The target was a DUF4936 domain-containing protein from Burkholderiales.

Target sequence: MQMSQQWFIYYRIRAEDQAEVIQAVRAFQSALCERWPGLMAQVLRRADRQSELLTLMETYEFEPDRVADDPAWSAGGLPRDIEHAALTLAPWLQSARHTEEFVPCV

Starting nanobody, numbered sequentially along the chain: QVQLVESGGGLVQAGDSLRLACAASGITGELILMGWFRQAPGKEREYIARISGANNKAYYADSVKGRYTISRDNAKNTAYLQMNSLKPEDTANYYCAAITRILVGTTPIPILYWGQGTQVTVSS

Predicted structure:
């Protein structure tokens, strides 16, 4: 059984910045997917009522048949690349970026 | 080549005001925001304020809200940070940041630039 690690990164932004931030995230997610074959990435918005602040979530995972113990990402390559790419978001962030890592249940 | 040059730092006493400036030159593409960060010795770089290039709307970190004002002169591509009621805790190296957006083909690419920093020291 292959295990595929998933990463969920969430943070807050101001609602009026939504279009700019999502564009920036999609740009660096596209670049990450080119660098990491089989990487799938999304950006989501928490379904909130009206608010000045929004929660965005980035998701990252590899295609189902990817070997979970790939030395590249177990050595911290992908998480490091994600955070480096996301430095561009710094002026828009209203909170820290919170990272959660999950693996499938056996 | 994009360059950001900060000025206006110095030594002041608690309660004083100081105004920082950040001049951006060599801009290619669209300058979509400018902002200020600071880093005290032994601490991580802290977000302070930013201003959107399009609508000049400003936002502030809670730590400085009500004491600092960011503004921008779009004709000069210069951002200013007016710092009032300075406290010893505001002592830090202050960095300007800017995001430009360029097109690579049809894809908009944001690029973050940093200045060299200007030291602000607030004595009690």
């Amino acid at each position: 059984m292959q295990m595929s690690q998933q990463w969920f990164i969430y943070y807050r932004i101001r609602a009026e910045d939504q279009a700019e931030v999502i564009q920036a995230v999609r740009a660096f997610q596209s670049a990450l997917c080119e660098r990491w074959p089989g990487l799938m990435a999304q950006v989501l918005r928490r379904a909130d009522r009206q608010s000045e602040l929004l929660t965005l979530m980035e998701t990252y995972e590899f295609e189902p048949d990817r070997v979970a113990d790939d030395p590249a990402w177990s050595a911290g390559g992908l998480p490091r690349d994600i955070e480096h790419a996301a430095l561009t978001l710094a002026p828009w962030l209203q909170s820290a970026r919170h990272t959660e890592e999950f693996v499938p249940c056996v | 080549q994009v360059q950001l040059v900060e000025s206006g730092g110095g030594l002041v006493q608690a309660g004083d005001s100081l105004r920082l400036a950040c001049a951006a030159s060599g801009i290619t593409g669209e300058l979509i925001l400018m902002g200020w960060f600071r880093q005290a010795p032994g601490k991580e770089r802290e977000y302070i304020a930013r201003i959107s290039g399009a609508n000049n709307k400003a936002y502030y970190a809670d730590s400085v809200k009500g004491r600092y004002t960011i503004s921008r002169d779009n004709a000069k591509n210069t951002a200013y940070l007016q710092m009032n009621s300075l406290k010893p805790e505001d002592t830090a190296n202050y960095y300007c940041a800017a995001i430009t957006r360029i097109l690579v083909g049809t894809t908009p690419i944001p690029i973050l630039y940093w200045g060299q920093g200007t030291q602000v020291t607030v004595s009690s």

All structures and effects on binding described here were computed, and none was measured in the laboratory.

## Mutant 1: L112E

L112, in the binder's CDR3, rested against target T88. L112E was predicted to bind more weakly than the starting design, which remained the baseline. The mutant could not be placed reliably on the target, but a charged carboxylate was probably a poor substitute for leucine's nonpolar packing.

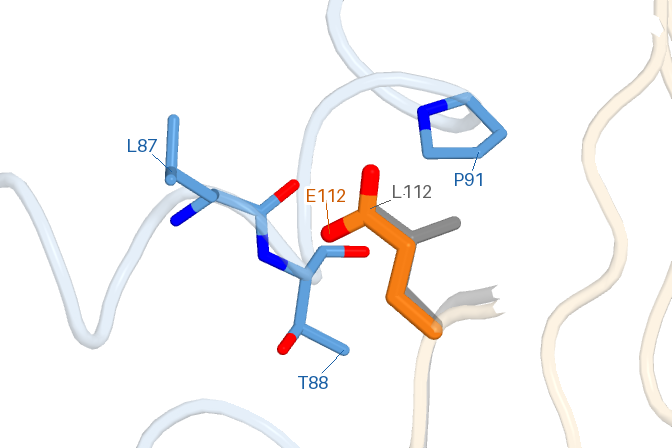
L112E overlaid on the baseline pose near target L87, T88 and P91, with the old side chain gray, the new one orange and target residues blue. Only one of the repeated predictions is pictured each time, with dashes for its possible hydrogen bonds; the text goes by what most predictions agree on, which may be fewer bonds.

## Mutant 2: L112V

L112V put a shorter, still hydrophobic residue in place of the leucine touching target T88. The calculation disfavored it. Its contacts were uncertain, but the two substitutions together suggested that leucine's reach and shape mattered, beyond hydrophobicity alone.

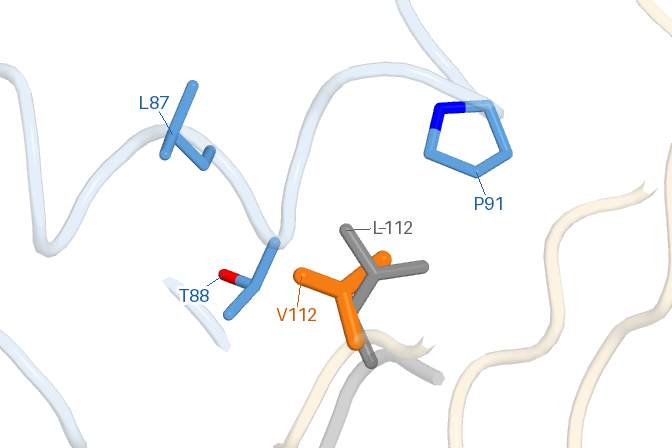
L112V beside target L87, T88 and P91.

## Mutant 3: L33I/P108Q

L33I/P108Q changed a CDR1 leucine lying against target P91 and W92, and a CDR3 proline touching target Q23. Predicted binding was weaker. No dependable pose emerged, and the effects of the two mutations could not be separated.

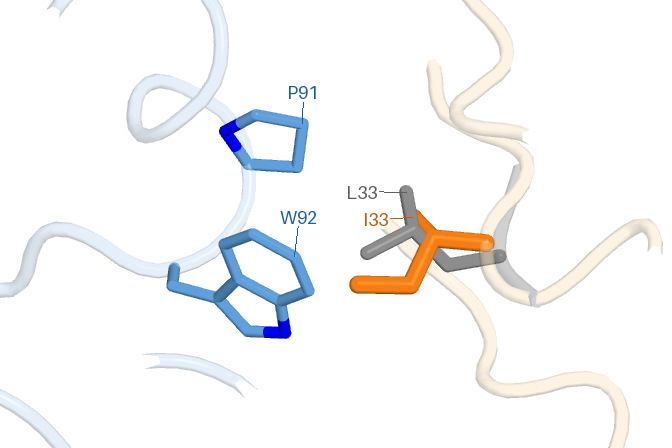
L33I with target P91 and W92.

## Mutant 4: T100V

T100V exchanged a hydroxyl for a methyl group at a CDR3 position with no persistent target contact. It was expected to enhance affinity and became part of the baseline. V100 made no consistent contact either, so direct interactions did not explain the gain. An effect on the loop between binder I99 and R101, both interface residues, was one possibility.

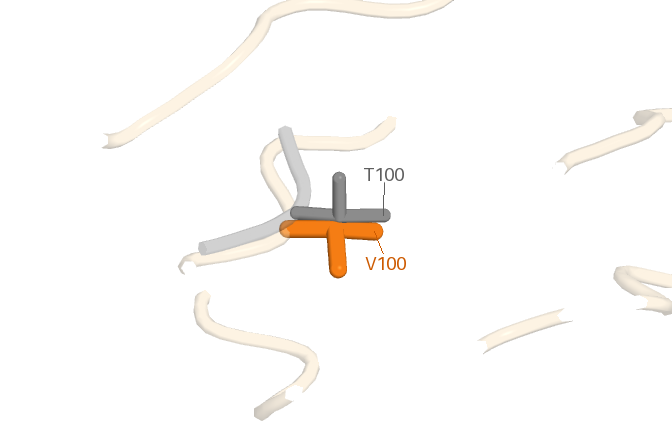
T100V, with no target residue near enough to be drawn.

## Mutant 5: I32N/L33Y

I32N/L33Y altered two CDR1 neighbors. In the new baseline, I32 only grazed target E20 and W92, while L33 sat against target P91 and W92. The pair was predicted to be highly damaging. The modelled complex was unreliable; added polarity at 32, added bulk at 33, or both could have been responsible.

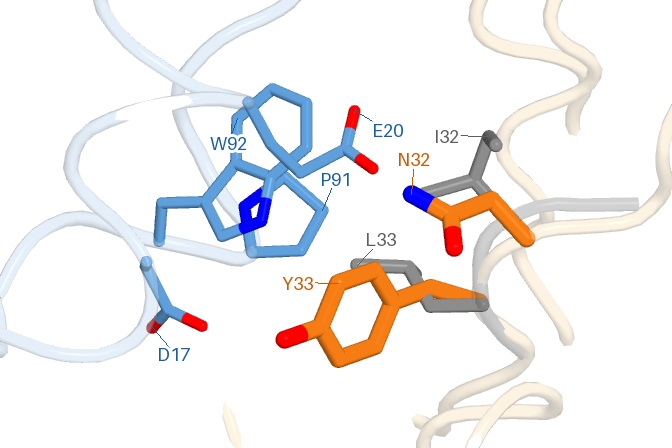
I32N/L33Y overlaid on the baseline pose near target D17, E20, P91 and W92.

## Mutant 6: I32E

I32E placed a negative charge where isoleucine had brushed target E20 and W92. This mutant was predicted to bind far more weakly, and its position on the target was uncertain. Repulsion from target E20 was plausible, but so was a cost from simply losing the isoleucine.

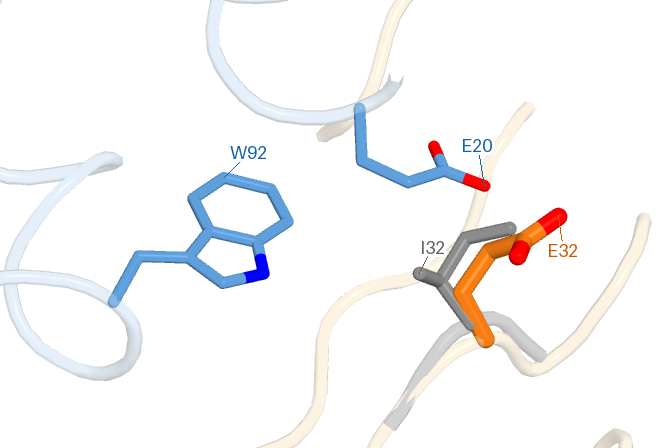
I32E overlaid on the baseline pose beside target E20 and W92.

## Mutant 7: L33A/Y59F

L33A/Y59F trimmed the leucine on target P91 and W92 and removed the hydroxyl of a CDR2 tyrosine. That tyrosine had lain against target R14 and E16, hydrogen-bonding to the latter. The calculation strongly disfavored the combination and gave no trustworthy pose. This mutant alone could not distinguish lost packing from a lost hydrogen bond.

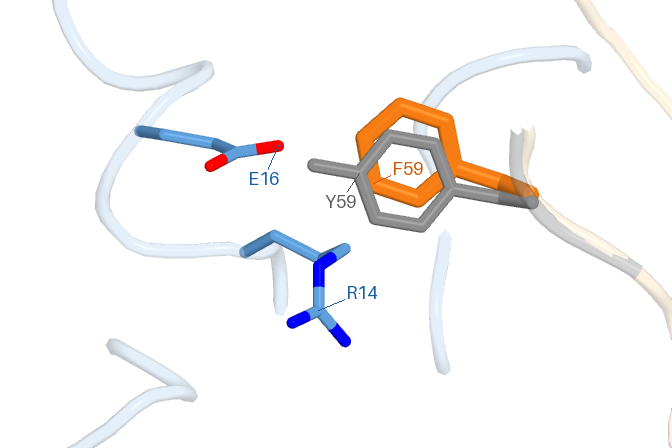
Y59F overlaid on the baseline pose with target R14 and E16.

## Mutant 8: I32G/Y59R

I32G/Y59R removed the side chain skimming target E20 and W92 and replaced the ring against target R14 and E16. Predicted binding was much weaker, with no clear docking arrangement. Glycine may have loosened CDR1, or arginine may have been repelled by target R14, but neither mutation was tested alone.

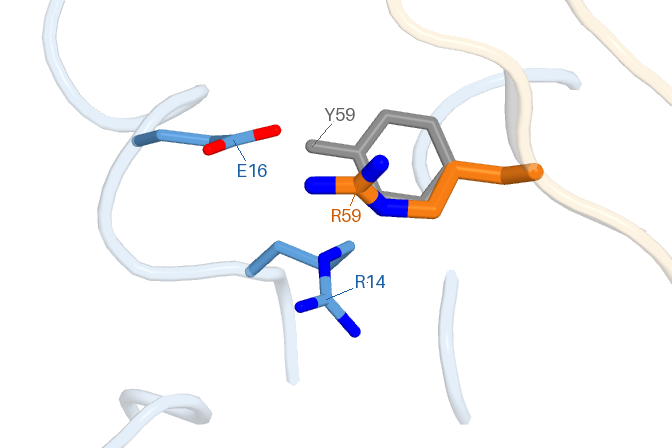
Y59R overlaid on the baseline pose with target R14 and E16.

## Mutant 9: I99K

Binder I99, in CDR3, joined L33 in covering target P91 and W92. I99K was expected to reduce affinity sharply. Although the new contacts could not be assigned, the likely cost was partly burying a charge against proline and tryptophan rings, which offered no countercharge.

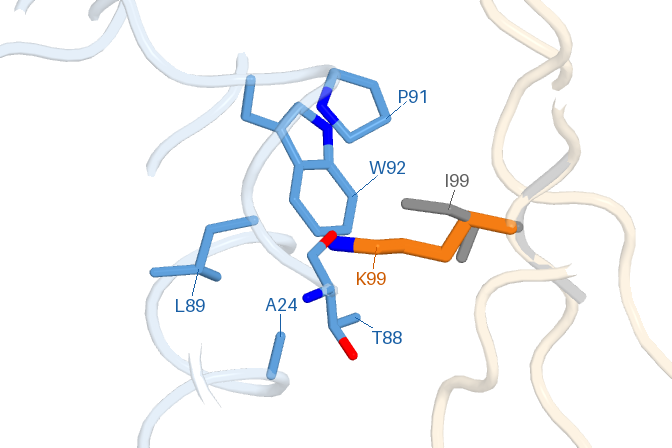
I99K overlaid on the baseline pose among target A24, T88, L89, P91 and W92.

## Mutant 10: I32A

I32A left only a methyl group where isoleucine had lightly touched target E20 and W92. It was predicted to be very damaging, and no convincing complex was obtained. Because alanine is uncharged, repulsion could not be the general explanation at this position. The faint contacts hardly accounted for such losses, so I32 may have supported the shape of CDR1.

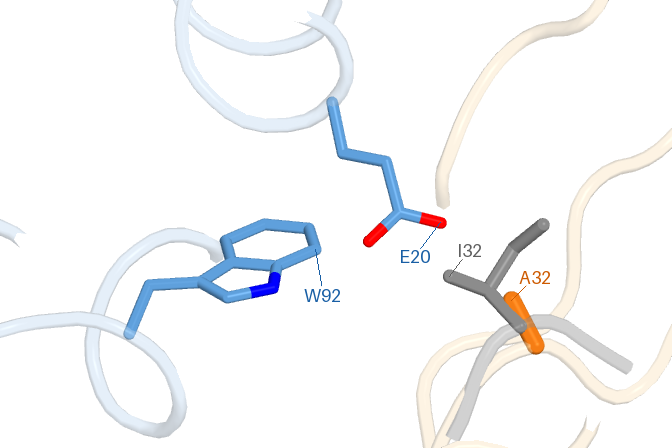
I32A near target E20 and W92.

## Mutant 11: R101Y

R101Y replaced the CDR3 arginine that formed a salt bridge with target E20. The mutation was expected to reduce affinity. The resulting pose was uncertain, but neutral tyrosine cannot form an ion pair, which probably explained the loss.

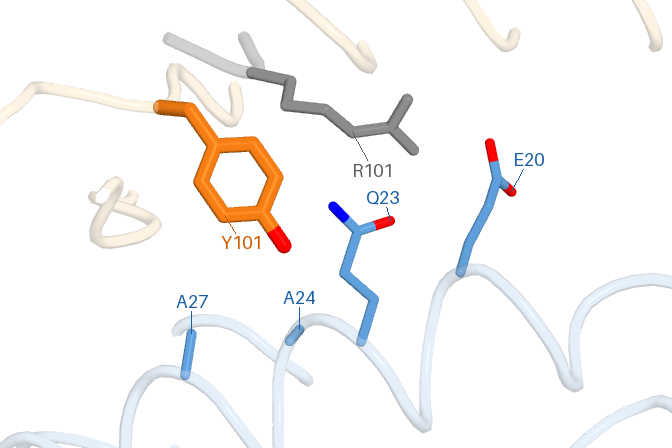
R101Y with target E20, Q23, A24 and A27.

## Mutant 12: G53A/A54S

G53A/A54S slightly enlarged two CDR2 residues, neither in regular contact with the target. The calculation favored the pair, and both joined T100V in the baseline. The new residues also lacked stable target contacts, leaving the gain unexplained at the interface. Replacing glycine can restrain a loop, although neither mutation could be credited individually.

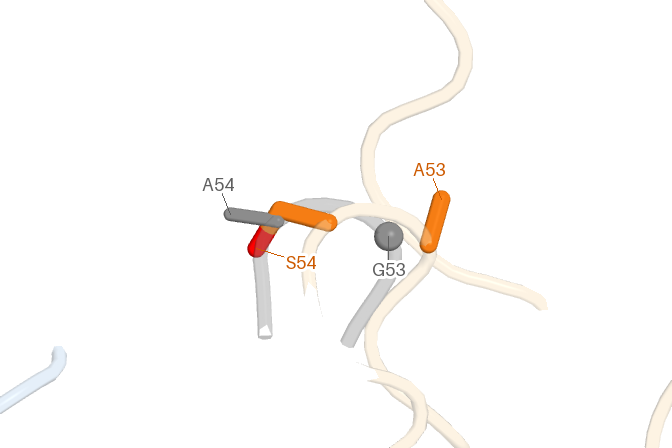
G53A/A54S, with no target residue close enough to show.

## Mutant 13: S52N

S52N introduced an amide at a CDR2 serine that had no lasting contact with the target. The mutant was predicted to bind more tightly and became the baseline. N52 just reached target D17. Its longer polar side chain may have suited that acidic neighbor, though so light a contact was only a tentative explanation.

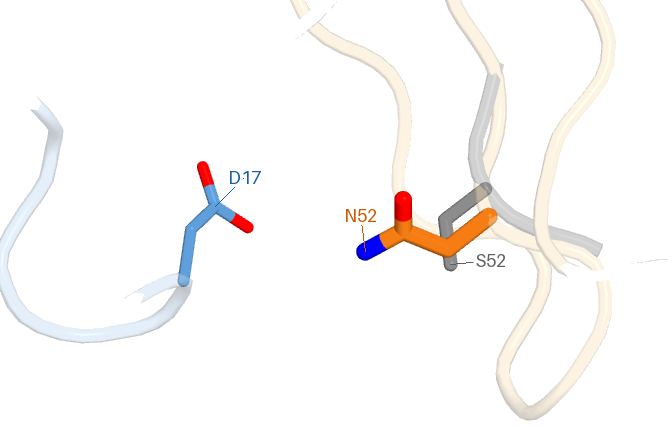
S52N beside target D17.

## Mutant 14: P108A

P108A changed a proline that, in this baseline, engaged target Q23 through a backbone hydrogen bond. It was predicted to be tolerated, with essentially no change, and was not carried forward. A108 kept the same bond, suggesting that the backbone mattered more here than the ring.

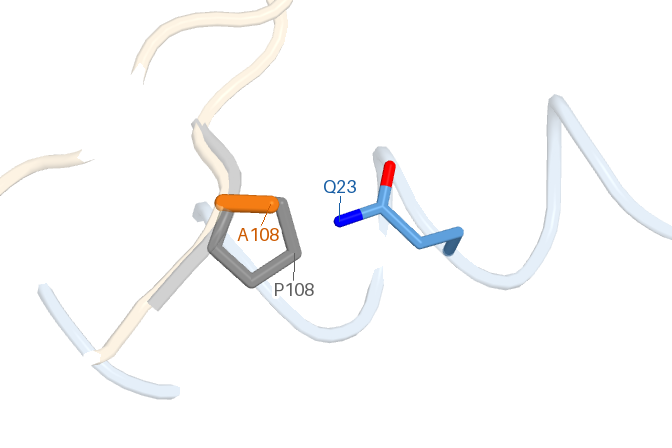
P108A beside target Q23.

## Mutant 15: P110L

P110L substituted a larger, more flexible residue for the CDR3 proline resting on target A24. Predicted binding was far weaker. L110 still touched target A24 and also reached W92, while target Q23 lost its hydrogen bond to the binder's P108 backbone and gained one to binder R101. This exchange suggested an unfavorable shift in CDR3 that the extra hydrophobic contact did not offset.

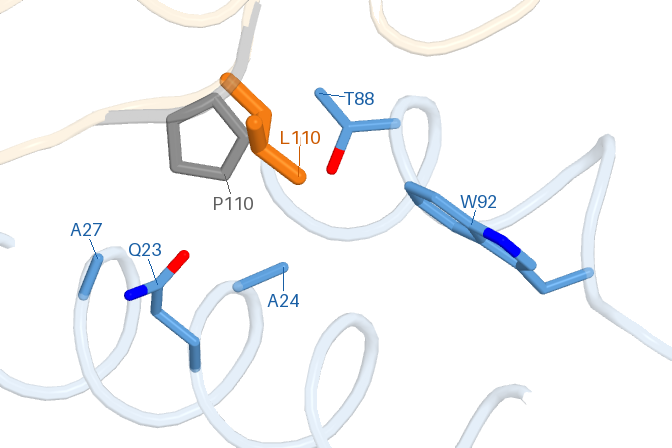
P110L among target Q23, A24, A27, T88 and W92.

## Mutant 16: R50G

R50G removed a CDR2 side chain that formed a salt bridge with target D17, pressed against target P91 and hydrogen-bonded to that proline's backbone. It also lay near the like-charged target R14. The mutant was heavily disfavored by the calculation and had no well-defined pose. Arginine's attractive contacts apparently outweighed any repulsion, although glycine could also have destabilized the binder locally.

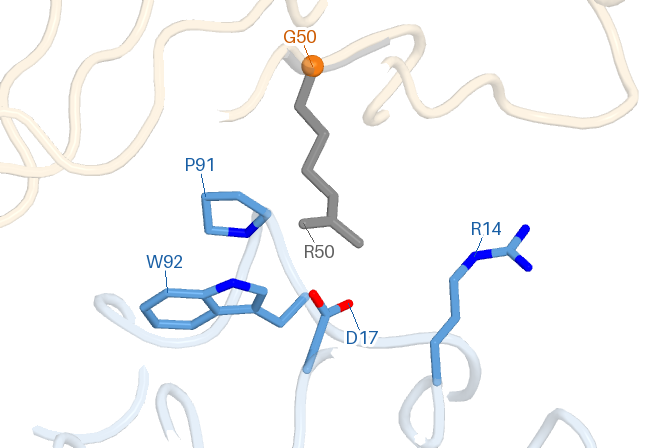
R50G overlaid on the baseline pose near target R14, D17, P91 and W92.

## Mutant 17: Y59F

Y59F, now on its own, altered the tyrosine that lay against target R14 and E16 and hydrogen-bonded to E16. Predicted binding was about the same, and the baseline kept tyrosine. F59 preserved the packing without the hydrogen bond, so the hydroxyl appeared dispensable. This pointed to L33A as the likelier cause of the loss in mutant 7, although the baselines differed.

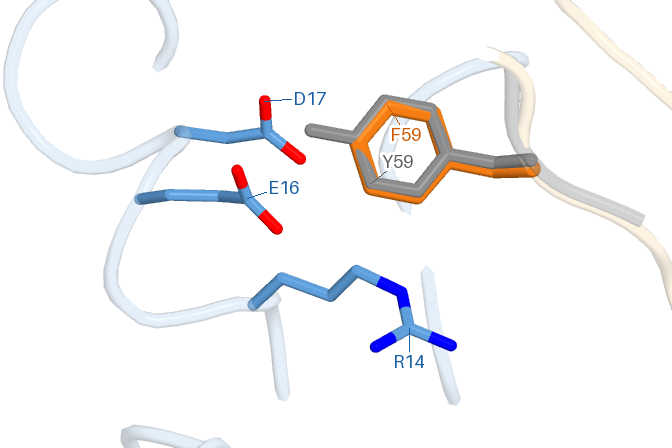
Y59F with target R14, E16 and D17.

## What the target wanted from a binder

The best design carried S52N/G53A/A54S/T100V. It had a confidently modelled interface and was predicted to bind much more tightly than the starting nanobody.

Final sequence: QVQLVESGGGLVQAGDSLRLACAASGITGELILMGWFRQAPGKEREYIARINASNNKAYYADSVKGRYTISRDNAKNTAYLQMNSLKPEDTANYYCAAIVRILVGTTPIPILYWGQGTQVTVSS

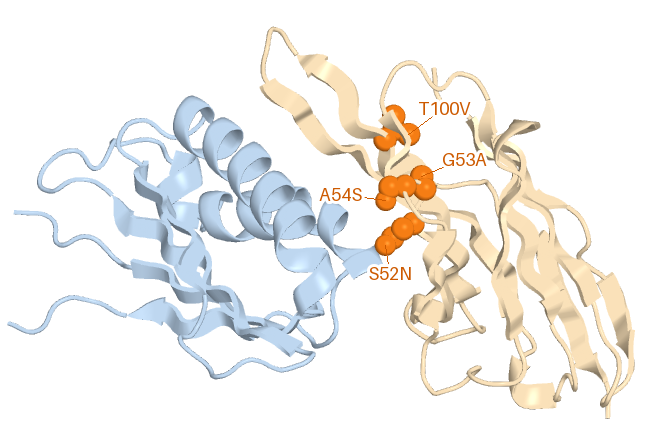
The whole final complex, with the target pale blue, the binder pale orange and the side chains of S52N/G53A/A54S/T100V as orange spheres.

The predictions favored nonpolar cover over target P91 and W92, supplied by binder L33 and I99. Binder F37, a framework residue never varied, extended this patch over target A90 and P91, and binder L112 met target T88 and P91. Leucine was preferred to valine at 112, and proline to leucine at 110, against target A24.

Around this patch, the favored design paired positive side chains with the target's acids: binder R50 with D17, R101 with E20, and the untested K57 with E16. Binder position 59 accepted either tyrosine or phenylalanine against target R14 and E16, while 108 accepted proline or alanine with its backbone bond to target Q23 intact.

The calculations argued against introducing lysine at binder position 99 or glutamate at 112, giving up the arginine at 50 or 101, or replacing I32 despite its marginal contacts. Every mutant that changed L33 was also disfavored, though each carried a second mutation. The predicted gains came from keeping the main contact residues and making small changes beside them in CDR2 and CDR3.